# Fitting a nanobody to the strands and loops of RlpA

This site on a septal ring lytic transglycosylase of the RlpA family, from Paracraurococcus, mixes exposed aliphatic side chains with glycines, an aspartate and arginines. A binder must cover the nonpolar surface while accommodating the charges and backbone groups beside it. All structures and changes in binding here come from computation, not experiment.

Target: MRRYLGVLLVGLAALATGPAEAYQQGIASWYGSRLEGRRMANGERFYRRAPYCAHRSLPLGTRIQVRNLDTRKAATCLVTDRGPYRIGRIVDVSEAVARRIGLRSVGIAPARIIVVARR

Starting nanobody: QVQLVESGGGLVQPGGSLRLSCAASRSISSFVSMGWYRQAPGKERESVASHFRRISPQYADSVKGRFTISRDNAKNTVYLQMNSLKPEDTAVYYCTTLSYGDGRYSWGQGTQVTVSS

Co-folded model of the target and the binder:
Amino acid sequence: MRRYLGVLLVGLAALATGPAEAYQQGIASWYGSRLEGRRMANGERFYRRAPYCAHRSLPLGTRIQVRNLDTRKAATCLVTDRGPYRIGRIVDVSEAVARRIGLRSVGIAPARIIVVARR
Amino acid sequence: QVQLVESGGGLVQPGGSLRLSCAASRSISSFVSMGWYRQAPGKERESVASHFRRISPQYADSVKGRFTISRDNAKNTVYLQMNSLKPEDTAVYYCTTLSYGDGRYSWGQGTQVTVSS
Repeated sequence: MRRYLGVLLVGLAALATGPAEAYQQGIASWYGSRLEGRRMANGERFYRRAPYCAHRSLPLGTRIQVRNLDTRKAATCLVTDRGPYRIGRIVDVSEAVARRIGLRSVGIAPARIIVVARR
Repeated sequence: QVQLVESGGGLVQPGGSLRLSCAASRSISSFVSMGWYRQAPGKERESVASHFRRISPQYADSVKGRFTISRDNAKNTVYLQMNSLKPEDTAVYYCTTLSYGDGRYSWGQGTQVTVSS
């Protein structure tokens, strides 16, 4: 599967003017512990306790809020890596972020991404 | 273990309509998503419509305004209403689901839609 859901939503979200408007909606998942120490797309090493996330196209260094729509909990992460490329998935988050949004035990969940205003 | 059976494909003239059905062997309320993909000759499989739990239905730009995904939980069936069909919509249409847990997609065998004069 090389085609990804959400290409059209990414185009629309590029026109968003603020952090309250959803950038993208789809499936969130999280990095397995096996990825600890792996080099990320930004050149740094992955740490499962850091607030990191992967996104296919957002600039590295972008801060995003990921909201788990099943739990209604949200957390902020820094886009440091590329992917996920599995169908329907829009973001992979670190274990720390997964715990904060109630994603850890279920593995995947419907989610909403908002781009937080950059500082 | 989840079986998906598509139906409702066929031959139709440009401008016509078809309704595809996808019957699931388990309750569709237990899936994180259900959706429709299509594959035209010589092209890669592409998303057409997706219905993620708690998210409004999402559509490819090429079908927005013409196609509508819907569901009937009592019948464990997802539908794709296709209006204003164009020759470019000719493809095999696949139903797919995503379950919680291992995150595996299930796929149907596909149903052919042919739009030609």

Numbering is sequential along each chain, not by an antibody scheme.

## Variant 1

Binder isoleucine 55, in CDR2, mutates to glutamine. The isoleucine rests against target Gln25, Gly26 and Leu69. Predicted affinity is far lower, and no reliable pose emerges. A polar amide probably substitutes poorly for hydrocarbon here.

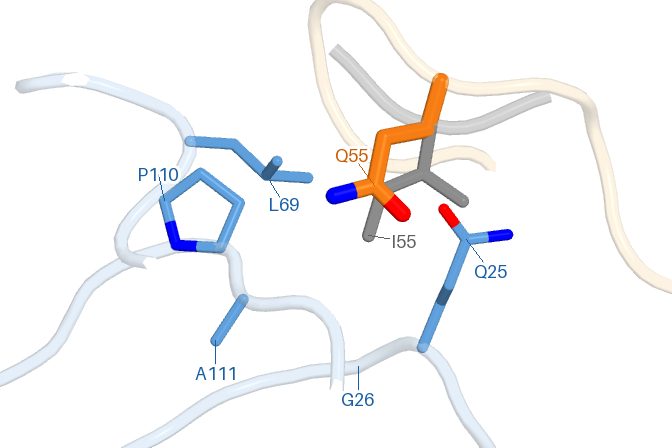
Isoleucine 55 (gray) to glutamine (orange), overlaid on the earlier pose, with target Gln25, Gly26 and Leu69 in blue. In every panel, a dashed line is a polar contact in that particular model; the description keeps to bonds found in a majority of the models.

## Variant 2

The mutation is isoleucine 55 to threonine, at the same contact with target Gln25, Gly26 and Leu69. It is computed to be strongly unfavorable, leaving the binder's placement uncertain. Threonine keeps the branching, which suggests that size or nonpolar character matters.

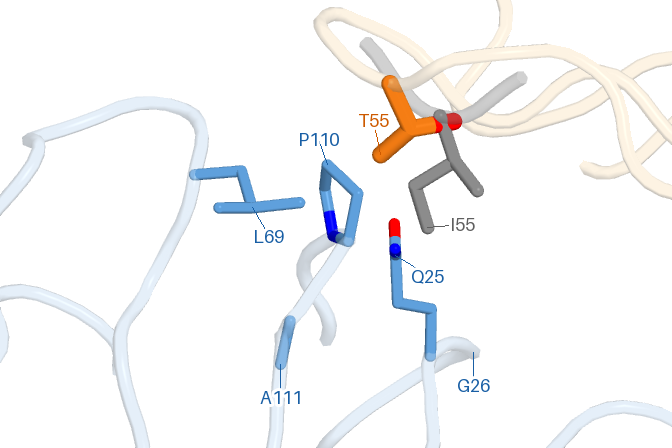
Isoleucine 55 to threonine, near target Gln25, Gly26 and Leu69.

## Variant 3

In CDR3, tyrosine 105 changes to glutamate. The tyrosine lies against target Ile87 and hydrogen-bonds to its backbone. The result is a large predicted loss, without a dependable pose. A carboxylate may be costly to bury against this loop.

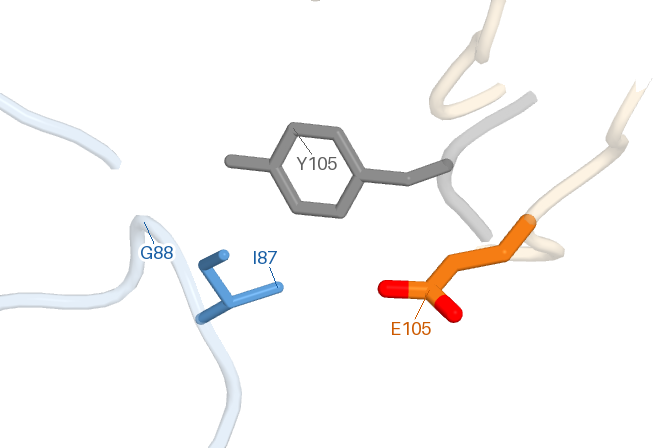
Tyrosine 105 to glutamate, beside target Ile87 and Gly88.

## Variant 4

Mutating valine 32 to tyrosine alters the CDR1 contact with target Ile27 and Ile108. By the model, this variant is far less likely to bind. Its geometry is unresolved, but the ring may be too large for the space.

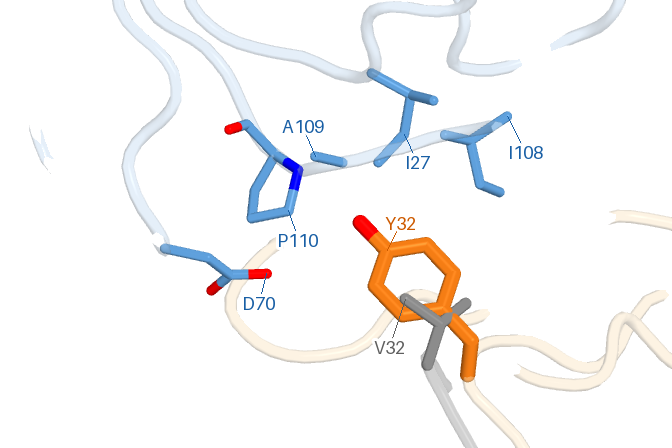
Valine 32 to tyrosine, near target Ile27, Ile108 and Pro110.

## Variant 5

Changing tyrosine 100 to threonine replaces a CDR3 residue that hydrogen-bonds to target Asp70. Predicted affinity is about the same, and the starting design stays. Threonine only grazes target Val106 and Ile108, so the hydrogen bond seems dispensable in this background.

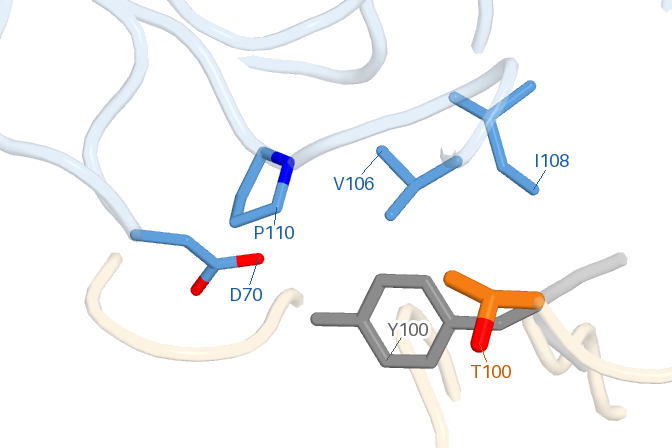
Tyrosine 100 to threonine, with target Asp70, Val106 and Ile108.

## Variant 6

Glycine 103 in CDR3 mutates to lysine. The glycine makes only marginal contact with target Arg86, Arg89 and Ile108. The change is computed to be favorable, making this the best design so far. Lysine leans on target Ile108, and binder Val32 gains contact with target Pro110. The added nonpolar packing may account for the improvement.

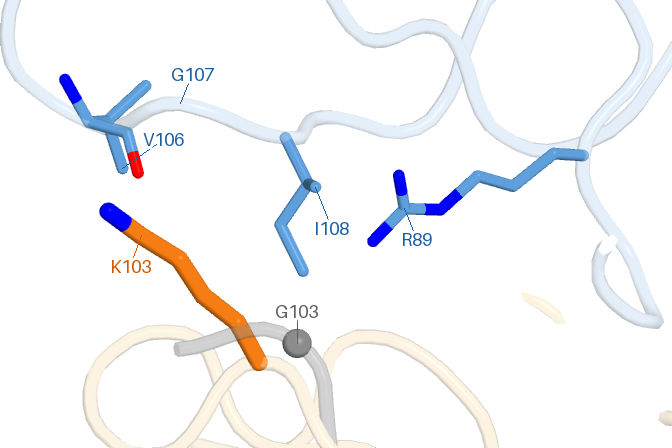
Glycine 103 to lysine, near target Arg89, Val106 and Ile108.

## Variant 7

Tyrosine 100 to threonine recurs, now alongside binder Lys103. Here the tyrosine touches target Val106 and Ile108 besides bonding to Asp70. The mutation is predicted to destabilize the complex. Threonine retains only Ile108, and binder Val32 loses target Pro110. The ring apparently contributes more in this background, so a mutation's effect can depend on its neighbors.

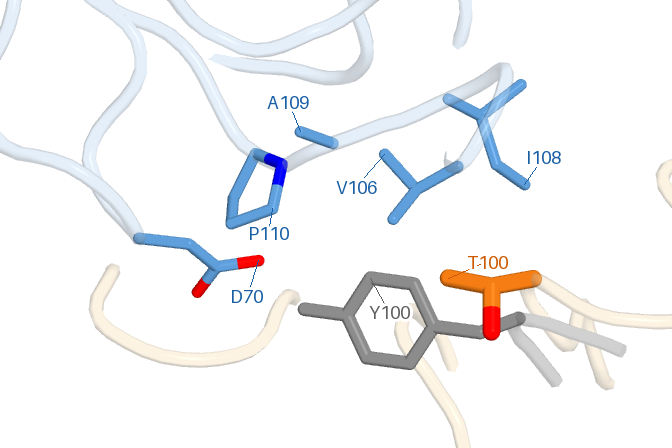
Tyrosine 100 to threonine, with target Asp70, Ile108 and Pro110.

## Variant 8

In CDR2, phenylalanine 52 changes to tyrosine. The phenylalanine covers target Gly26, Ile27 and Gly88. The mutation is computed to be roughly neutral and is not kept. Tyrosine meets the same residues, its hydroxyl seemingly adding little.

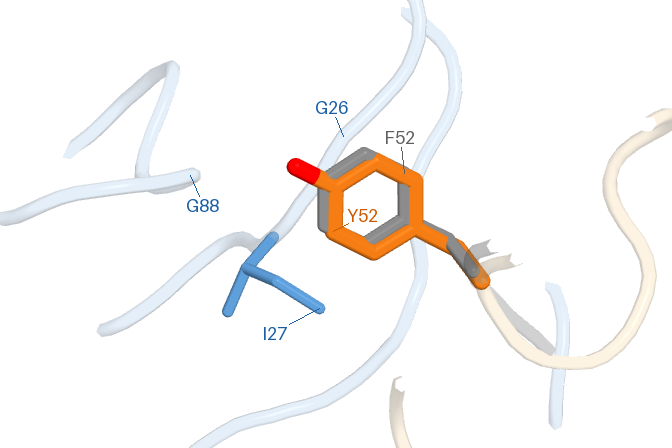
Phenylalanine 52 to tyrosine, beside target Gly26, Ile27 and Gly88.

## Variant 9

Mutating leucine 98 to methionine alters a CDR3 contact with target Ile108. Predicted affinity hardly moves, so leucine stays. Methionine preserves the contact, plausibly because it is similarly nonpolar, although binder Tyr105 loses its hydrogen bond to the target Ile87 backbone.

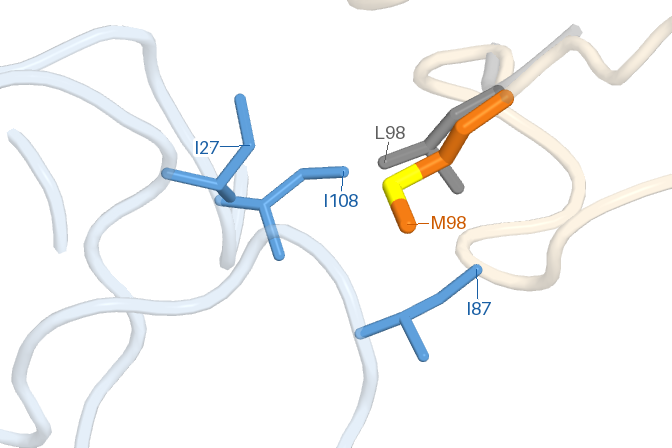
Leucine 98 to methionine, with target Ile27, Ile87 and Ile108.

## Variant 10

Binder tyrosine 105, which touches target Ile87 and bonds to its backbone, mutates to phenylalanine. Predicted affinity is lower. The ring contacts target Ile87 and Gly88 but makes no hydrogen bond. The missing hydroxyl is a plausible cause, though variant 9 loses that bond without evident cost.

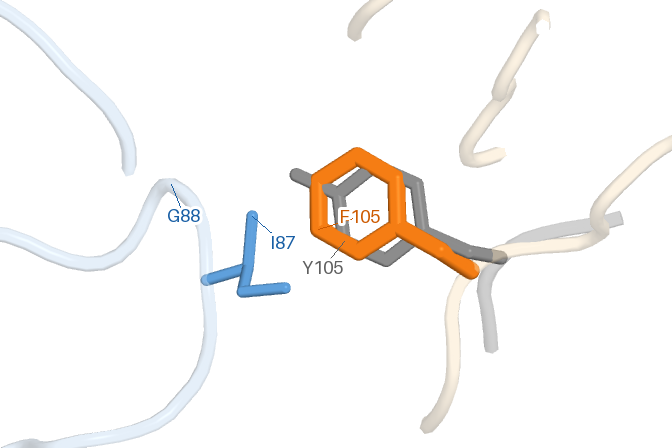
Tyrosine 105 to phenylalanine, beside target Ile87 and Gly88.

## Variant 11

Binder lysine 103, resting on target Ile108, changes to arginine. The variant is about as likely to bind, by the model, and lysine is retained. The new residue's backbone hydrogen-bonds to target Arg86, while binder Tyr105 loses its bond to target Ile87. These changes may offset each other.

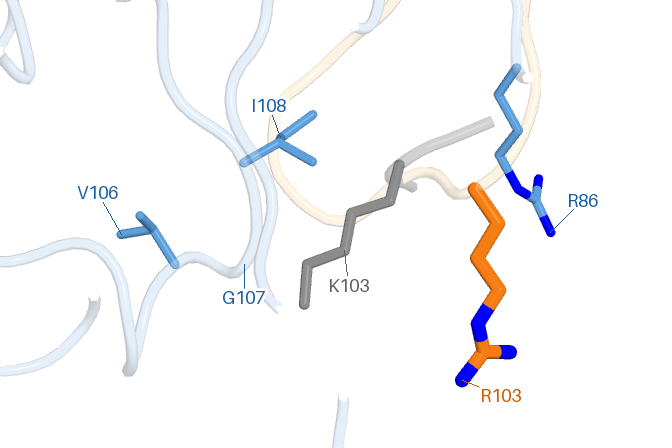
Lysine 103 to arginine, near target Arg86 and Ile108.

## Variant 12

The mutation is lysine 103 to isoleucine, again at the contact with target Ile108. It is computed to be unfavorable. Isoleucine makes the same backbone bond to target Arg86 as arginine does, so contacts do not explain the difference. A long, flexible, charged side chain may suit this loop position better.

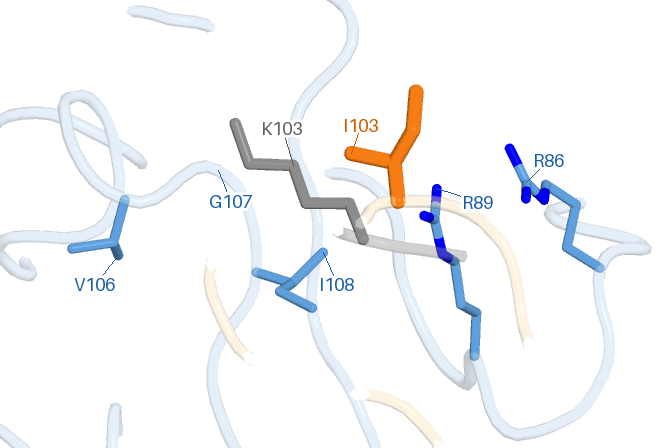
Lysine 103 to isoleucine, with target Arg86, Arg89 and Ile108.

## Variant 13

Binder tyrosine 105 mutates to arginine, where the tyrosine both contacts target Ile87 and bonds to its backbone. This is predicted to stabilize the complex, and Arg105 joins Lys103 in the best design so far. Both interactions persist, and binder Arg53 gains contact with target Pro110. Arginine probably fits because it combines packing with a hydrogen-bond donor, which glutamate and phenylalanine side chains lack.

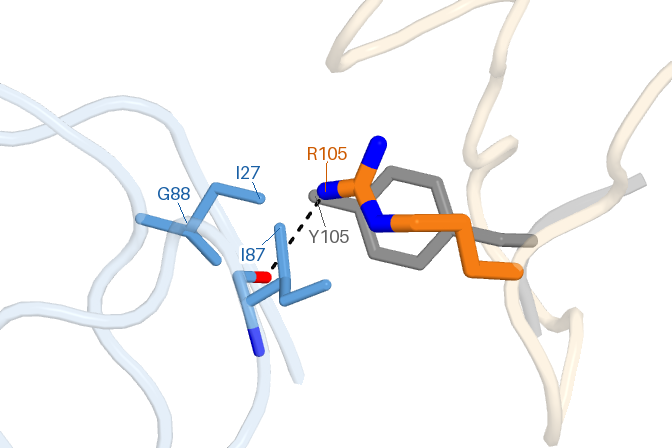
Tyrosine 105 to arginine, near target Ile27, Ile87 and Gly88.

## Variant 14

In CDR2, arginine 54 changes to tyrosine. The arginine lies along target Leu69 and Asp70, forming a salt bridge with the latter. A predicted loss follows. Tyrosine touches both residues and Pro110, and binder Tyr100 settles against target Asp70, but the extra packing apparently cannot replace the charge pair.

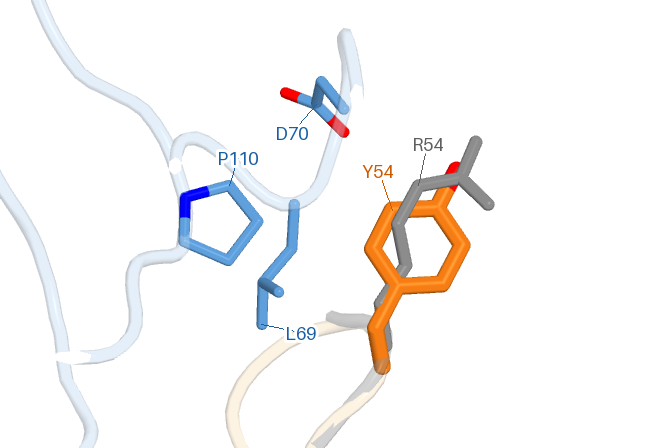
Arginine 54 to tyrosine, beside target Leu69, Asp70 and Pro110.

## Variant 15

Mutating arginine 54 to valine replaces the same partner of target Leu69 and Asp70. Predicted affinity is much lower, with no trustworthy pose. Valine offers neither charge nor reach, which may explain why it fares worse than tyrosine.

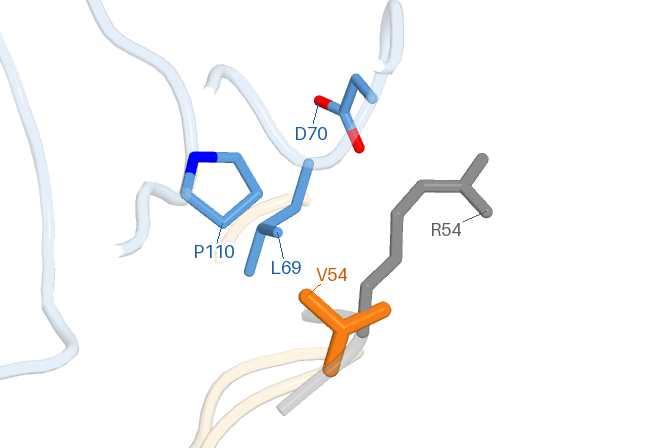
Arginine 54 to valine, with target Leu69, Asp70 and Pro110.

## Variant 16

Binder isoleucine 55, now touching target Gln25 and Leu69, mutates to proline. The change is computed to be highly unfavorable, and the binder cannot be placed reliably. Proline likely gives up isoleucine's packing and may also distort CDR2.

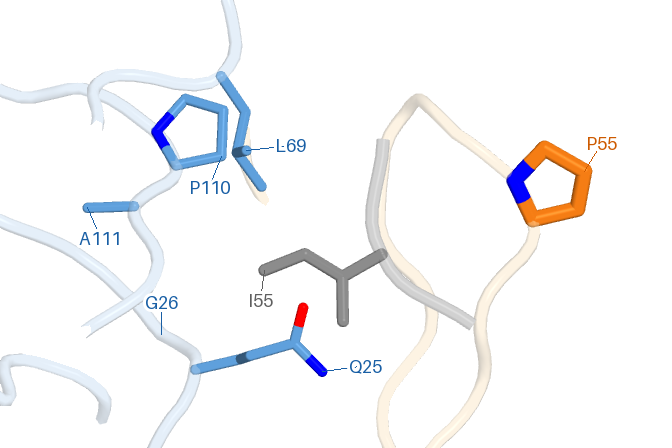
Isoleucine 55 to proline, overlaid on the earlier pose, near target Gln25, Gly26 and Leu69.

## Variant 17

Binder phenylalanine 52, over target Gly26, Ile27 and Gly88, changes to isoleucine. This brings a predicted gain, and Ile52 enters the best design so far. It keeps target Gly26 and Ile27 and trades Gly88 for Pro110, which binder Arg53 no longer touches. A branched aliphatic group may fit these strands better than a flat ring.

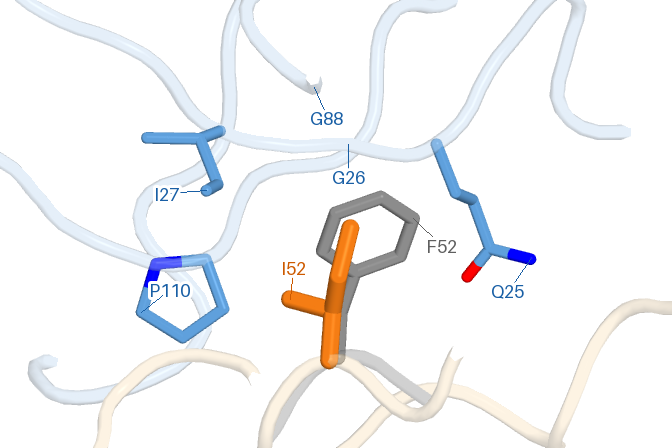
Phenylalanine 52 to isoleucine, with target Gly26, Ile27, Gly88 and Pro110.

## Variant 18

Lysine 103 to arginine recurs in the updated binder, where the lysine's backbone bonds to target Arg86. Predicted affinity is essentially unchanged, so lysine remains. Arginine merely brushes target Arg86 and Arg89, suggesting that this hydrogen bond matters little.

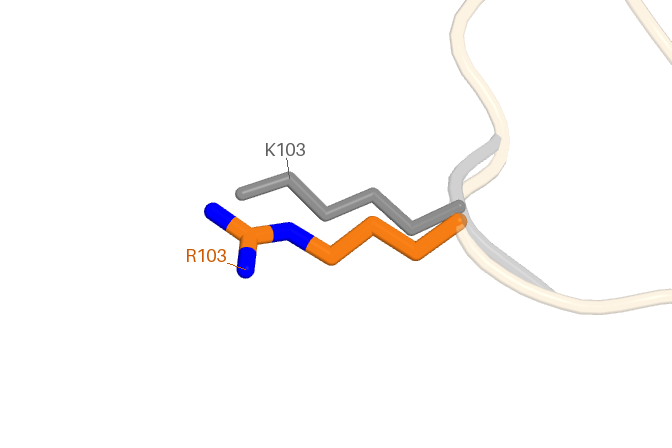
Close-up of lysine 103 to arginine.

## Variant 19

Binder isoleucine 55, against target Gln25, Gly26 and Leu69, mutates to glutamate. The model finds binding far less likely and settles on no clear pose. Burying a charge in place of nonpolar packing is probably costly.

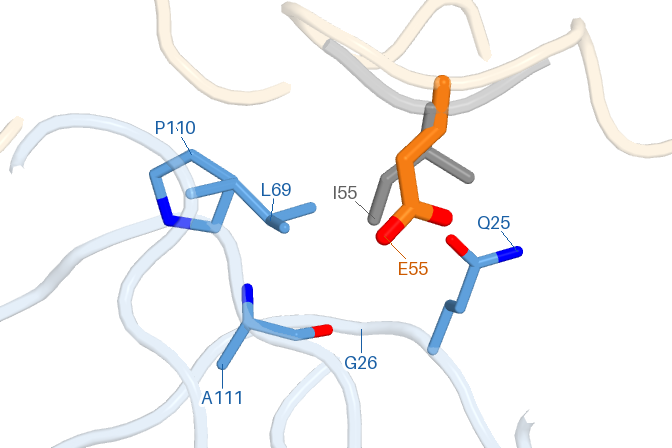
Isoleucine 55 to glutamate, overlaid on the earlier pose, beside target Gln25, Gly26 and Leu69.

## What this target wants

The best design overall combines glycine 103 to lysine, tyrosine 105 to arginine and phenylalanine 52 to isoleucine. Its predicted affinity is far higher than the starting nanobody's, and its interface is modelled with confidence.

Final nanobody: QVQLVESGGGLVQPGGSLRLSCAASRSISSFVSMGWYRQAPGKERESVASHIRRISPQYADSVKGRFTISRDNAKNTVYLQMNSLKPEDTAVYYCTTLSYGDKRRSWGQGTQVTVSS

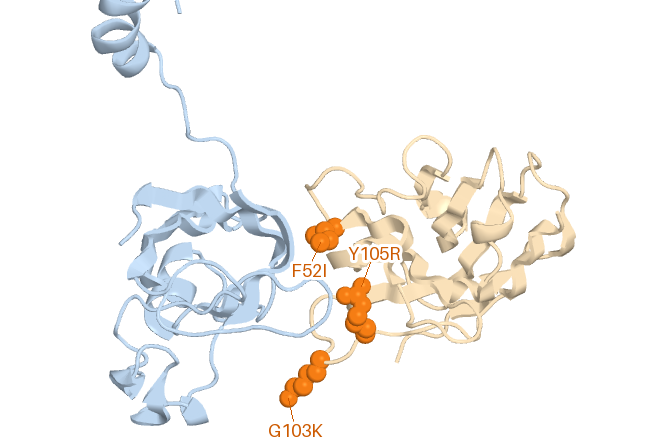
The final complex, with the target pale blue, the binder pale orange and the mutated side chains as orange spheres.

In CDR2, the predictions favor branched nonpolar side chains: Ile52 over target Gly26, Ile27 and Pro110, and Ile55 against target Gln25, Gly26 and Leu69. Between them, binder Arg54 supplies a positive partner for target Asp70. Binder Val32 and Leu98 provide modestly sized nonpolar contacts with target Ile108, with methionine tolerated at 98.

In CDR3, they favor tyrosine at 100, lysine or arginine at 103, and a side chain at 105 that both covers target Ile87 and donates a hydrogen bond to its backbone, with arginine the best tried. Framework Tyr37 and Trp107 of the binder also contact that isoleucine, though their contribution is untested.

The predictions argue most strongly against polar residues or proline at binder position 55, glutamate at 105, valine at 54 and a bulky tyrosine at 32.